The target was the bacterial mannitol-specific phosphotransferase enzyme IIA component.

Target sequence: MENIRIGLSSVSKEDAIRMAGQILVDSGYAGVEYIDAMLQREADLSTYIGNGTAIPHGVSEAKKAIIKTGICILQFPDGIDYGDEKVYLMIGIAGVGNEHLLILSNLAEILEDESKVLDLRTTTDIDFVYKQFTNQ

Starting nanobody, numbered sequentially along the chain: QVQLQESGGGLVQAGGSLRLSCAASGSISSIQQMGWYRQAPGKEREFVAAIFISGVTLYRDSVKGRFTISRDNAKNTVYLQMNSLKPEDTAVYYCAASEDDIFGSIDYWGQGTQVTVSS

Here is the predicted structure of the unmutated complex.
């Protein structure tokens, strides 16, 4: 629940990534150096994956900054600028090896359903968001 | 140390299909993911599809259901089957490979193959 932020005011792409990274740090998933690693990874190639969604995560060299696997979810109802795109749903990821791939596989299933993604972008119900990403 | 060679691009009418191939050679035993990116004139290079050694696949939303990435391990070749092509799919398509399973951490790029979709 602490890893989910809905109804956020629009900010710059870089500030949104810093917010995501700080949540991952505060939650004990990564060391503080992971924040800059996430910014570097986004600068190399955008993590925008379509449908108003980005999945910022750190460069490979920052794997040792990951303490344990986790995600954070940031919802920007008015969108943030991501080059030629707008991002409404930002999912910050701390994970390596098989855990990284499991997170991606789960995200791919969620993102496959356009109506579900629209619900996630517009909902005010934080429990709904939590249930979509935890496989209760 | 890894060379990537794309083929299969061309001109096709909207609604048509193309199959891109990317053959990998050289020091390929360490490759953990391969995929496709594309770049239209004046735009940033963008993700299209990826396949990891585990078999996990990932797609950009705008191509999901229309494009399929697959791998032939015996030929060290990755394919992108592109169906229901739209003018918006017009771009240079680059094969990408990485020795890392971190999404989008790319070590090697192909030279690109042009795909042009006419209306």
């Amino acid at each position: 629940m602490e890893n989910i932020r809905i109804g956020l005011s629009s900010v710059s792409k870089e500030d949104a990534i810093r917010m995501a990274g700080q949540i991952l740090v505060d939650s004990g998933y990564a060391g503080v150096e992971y924040i800059d690693a996430m910014l570097q990874r986004e600068a190399d190639l955008s993590t925008y994956i379509g449908n108003g969604t980005a999945i910022p995560h750190g460069v490979s060299e920052a794997k040792k900054a990951i303490i344990k696997t986790g995600i954070c979810i940031l919802q920007f109802p008015d969108g943030i600028d991501y080059g030629d795109e707008k991002v409404y749903l930002m999912i910050g990821i701390a994970g390596v090896g098989n855990e990284h791939l499991l997170i991606l596989s789960n995200l791919a299933e969620i993102l496959e359903d356009e109506s579900k993604v629209l619900d996630l972008r517009t909902t005010t119900d934080i429990d709904f968001v939590y249930k979509q990403f935890t496989n209760q | 140390q890894v060379q990537l060679q794309e083929s299969g691009g061309g001109l096709v009418q909207a609604g048509g299909s193309l199959r891109l191939s990317c053959a990998a050679s050289g020091s390929i035993s360490s490759i953990q993911q391969m995929g496709w990116y594309r770049q239209a004139p004046g735009k940033e290079r963008e993700f299209v599809a990826a396949i990891f050694i585990s078999g996990v696949t990932l797609y950009r939303d705008s191509v999901k259901g229309r494009f399929t990435i697959s791998r032939d391990n015996a030929k060290n070749t990755v394919y992108l089957q592109m169906n229901s092509l739209k003018p918006e799919d017009t771009a240079v398509y680059y094969c990408a490979a990485s020795e890392d399973d971190i999404f989008g951490s790319i070590d090697y790029w192909g030279q690109g193959t042009q795909v042009t979709v006419s209306s």

All structures here were predicted, and every binding outcome was inferred from them rather than measured.

## Round 1: V56Y and L58I

The CDR2 swaps V56Y and L58I decreased predicted affinity relative to the starting design. Unlike valine, Y56 held steady contacts, touching target L104 and S105 and hydrogen-bonding to the L104 backbone, while residue 58 moved from target A108 to I49. These contacts did not explain the decrease, and the starting design remained the current lead.

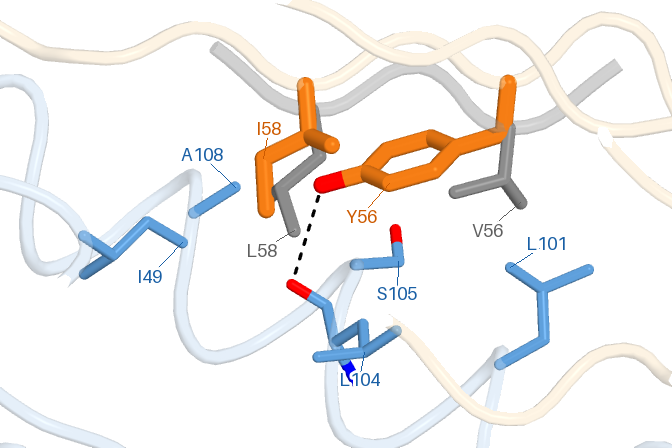
V56Y and L58I beside target I49, L104, S105 and A108, with old side chains gray, new ones orange and target residues blue. Dashes in these pictures mark polar contacts in a single prediction; the text counts only contacts that most of the models share.

## Round 2: S54D and G104R

Predicted affinity fell sharply with S54D and G104R. Binder S54 had grazed target L101, and G104, in CDR3, had grazed target R41 and L45. The variant could not be placed reliably; arginine may have been crowded or repelled near R41.

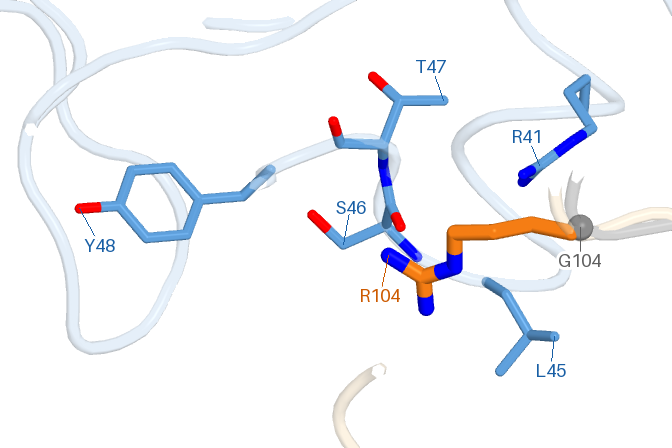
G104R overlaid on the earlier pose, near target R41 and L45.

## Round 3: T57Y and F103Q

Pairing T57Y with F103Q greatly decreased predicted affinity and left the pose uncertain. Binder T57 had only brushed target A108, whereas F103 had nestled against target I49, I55, H57 and L104. Polar glutamine probably suited that largely hydrophobic patch poorly.

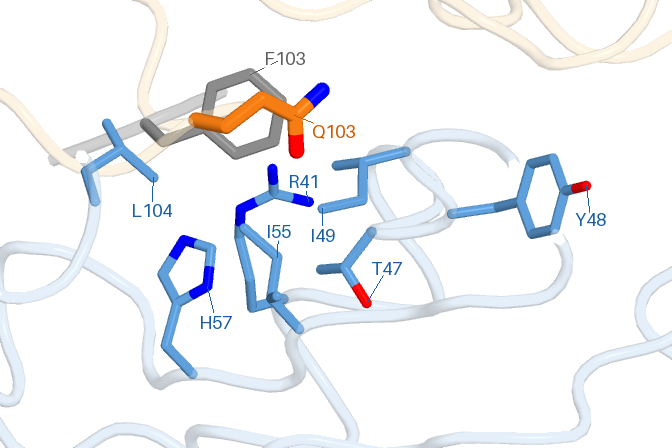
F103Q among target I49, I55, H57 and L104.

## Round 4: Y59M and F103H

Y59M with F103H also brought a large decrease in predicted affinity. Binder Y59 had scarcely reached target I49, making the replacement of phenylalanine by the more polar histidine the likelier cause, although no dependable model emerged.

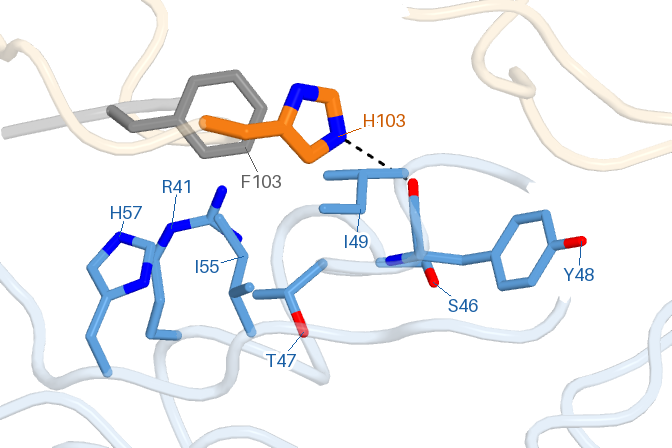
F103H near target R41, I49, I55 and H57.

## Round 5: D101G and I102L

With D101G and I102L, predicted affinity decreased. Glycine removed the carboxylate that had formed a salt bridge with target K63, and leucine reshaped a side chain that had rested against target K63 and H100. Either could have mattered, and the new contacts were unresolved.

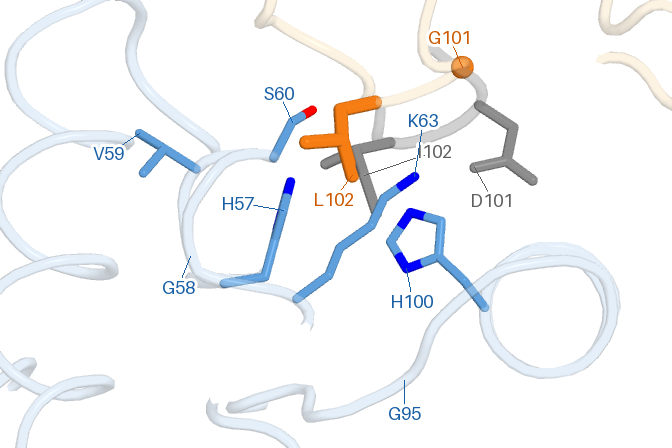
D101G and I102L overlaid on the earlier pose, near target K63 and H100.

## Round 6: I102L and F103S

Combining I102L with F103S decreased predicted affinity steeply. No trustworthy pose resulted, but serine was presumably too small and polar to cover the target patch beneath the phenylalanine ring.

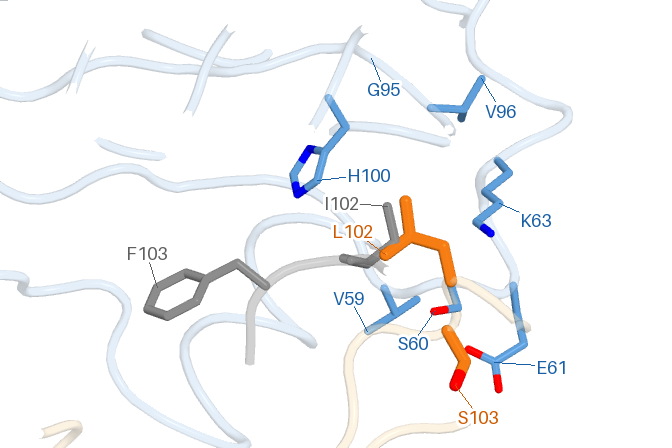
I102L and F103S overlaid on the earlier pose, beside target K63, G95 and H100.

## Round 7: F52Y and L58V

A decrease in predicted affinity followed F52Y and L58V. The first added a hydroxyl to a ring that had lain against target L101 and L104; the second shortened a side chain that had reached target A108. Both might have disturbed nonpolar packing, though the variant's placement was uncertain.

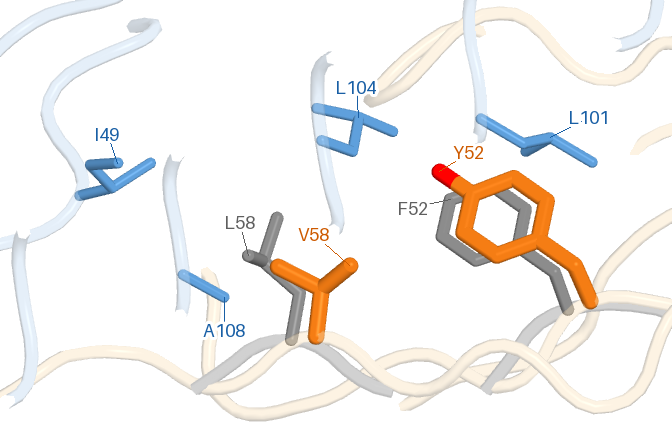
F52Y and L58V near target L101, L104 and A108.

## Round 8: I102Y and G104Y

The swaps I102Y and G104Y lowered predicted affinity greatly, leaving no reliable pose. The tyrosines may have been too bulky where isoleucine had met target K63 and H100 and glycine had skirted target R41 and L45.

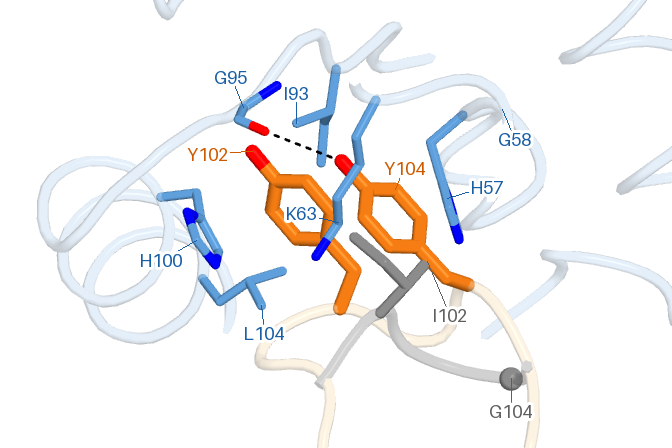
I102Y and G104Y with target H57, K63 and H100.

## Round 9: I102T and F103P

Predicted affinity increased with I102T and F103P, and this variant became the current lead. The binder shifted: residue 102 left target K63 and H100 for H57 and I93, while P103 settled against target L107, giving up the phenylalanine's packing and backbone hydrogen bonds. In CDR2, F52 exchanged target L101 for A108, and V56 reached the helical target residues A108 and E109. Proline, nonpolar unlike the earlier replacements, may have constrained CDR3 in a shape suited to this arrangement, but its effect was not separated from threonine's.

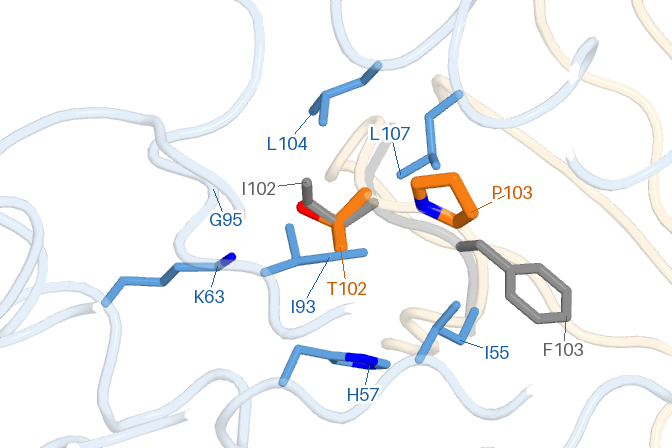
I102T and F103P near target H57, I93 and L107, with the old binder overlaid on the new pose.

## Round 10: D100S and D101L

D100S and D101L increased predicted affinity further, and both were kept. Binder residue 100 lost its salt bridge to target K63 and only skimmed G97. Binder D101 had lain against target G97, L101 and L104, whereas the leucine met target H100 and L104. Removing a charge from such hydrophobic surroundings plausibly outweighed the lost salt bridge. Binder V56 and T57 also engaged target E112.

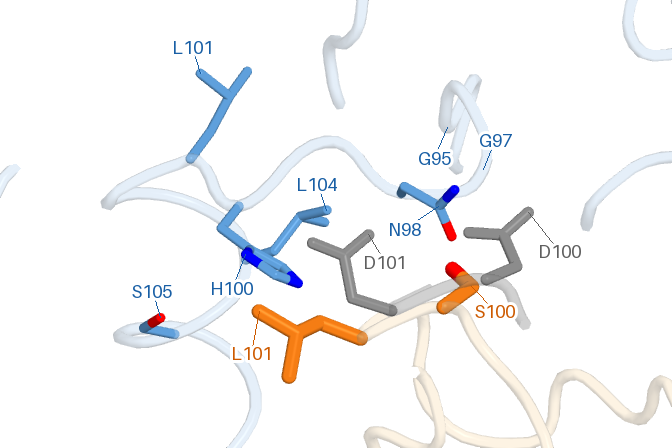
D100S and D101L beside target G97, H100 and L104.

## Round 11: S100G and G104M

S100G with G104M caused a steep decrease in predicted affinity. Binder S100 had made little contact, but the G104 backbone had hydrogen-bonded to target R41. Methionine may have disrupted that close approach, although the complex could not be modelled confidently.

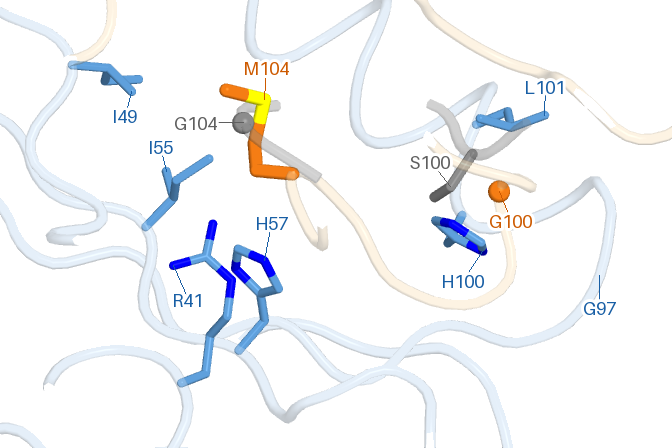
S100G and G104M near target R41, H57 and G97.

## Round 12: F52Y and T102I

An increase in predicted affinity came with F52Y and T102I, which entered the current lead. Y52 kept the contact with target A108. The restored isoleucine retained target H57 and I93 and added G95, perhaps filling the site better than threonine, while binder S100 gained a hydrogen bond to the target G97 backbone. F52Y had accompanied a decrease in round 7, but with another partner swap and before the pose shifted, so its own contribution remained unknown.

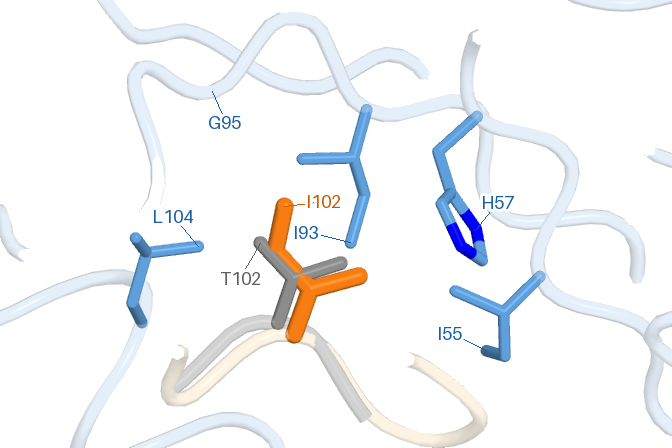
T102I against target H57, I93 and G95.

## Round 13: Y52W and V56I

Predicted affinity dropped markedly with Y52W and V56I. W52 still touched target A108, and residue 56 kept target A108 and E109 but lost E112. Binder T57 lost its hydrogen bonds to E112, which paired with binder K64 instead. The larger side chains may have pried CDR2 from the helix.

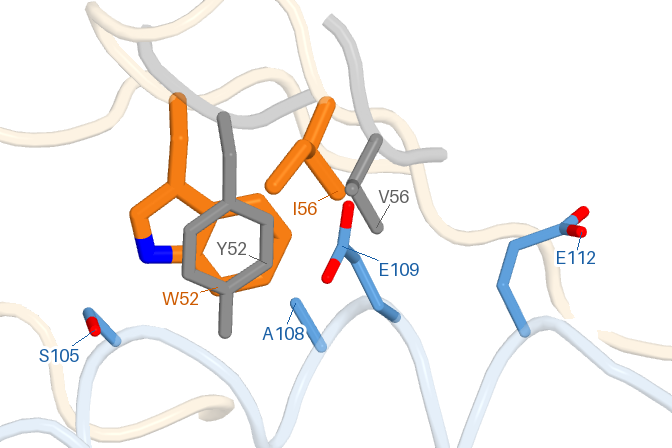
Y52W and V56I along target A108, E109 and E112.

## Round 14: Y52D and G104F

Y52D and G104F together decreased predicted affinity severely, and no credible pose was obtained. Aspartate put a charge where a ring had covered target A108, while phenylalanine added bulk where glycine had approached target R41. Either could have been responsible.

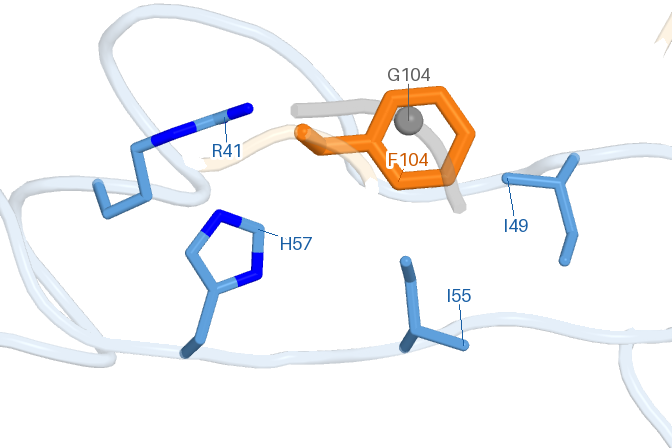
G104F near target R41, I49, I55 and H57.

## Round 15: Y59L and P103V

Y59L with P103V gave a large decrease in predicted affinity. Binder Y59 had lightly touched target I49 and G50, whereas P103 had fitted against target I55, L107 and L111. Since valine is also nonpolar, proline's shape may have mattered, but the new pose was uncertain and Y59L could have contributed.

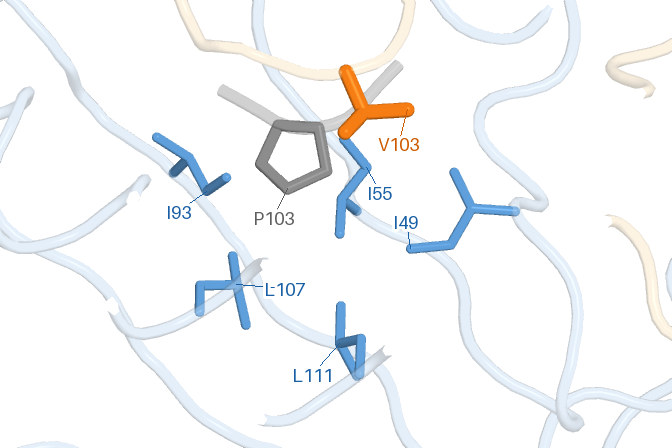
P103V beside target I55, L107 and L111.

## The resulting design

The round 12 variant ranked best overall, with predicted affinity far above the start. It carried F52Y, D100S, D101L and F103P.

Final sequence: QVQLQESGGGLVQAGGSLRLSCAASGSISSIQQMGWYRQAPGKEREFVAAIYISGVTLYRDSVKGRFTISRDNAKNTVYLQMNSLKPEDTAVYYCAASESLIPGSIDYWGQGTQVTVSS

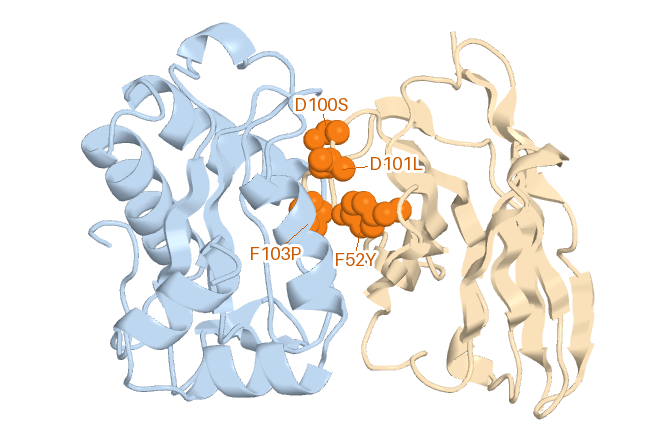
The final complex, with the target pale blue, the binder pale orange and side chains differing from the start as orange spheres.

The predictions favored a nonpolar CDR3 segment: leucine at 101 against target H100 and L104, isoleucine at 102 against H57, I93 and G95, and proline at 103 against I55, L107 and L111. Small residues flanked it, with binder S100 and G104 hydrogen-bonding to target G97 and R41, respectively. In CDR2, aromatic Y52, compact V56, hydrogen-bonding T57 and nonpolar L58 suited the target helix from A108 to E112. The unvaried framework supplied aromatic packing against target L45 and I49, and salt bridges from R60 and K64 to target E85 and E114.

Although swaps always came in pairs, the predictions argued against polar residues at binder position 103, bulky ones at 104, replacing Y59, and further enlarging 52 and 56 together.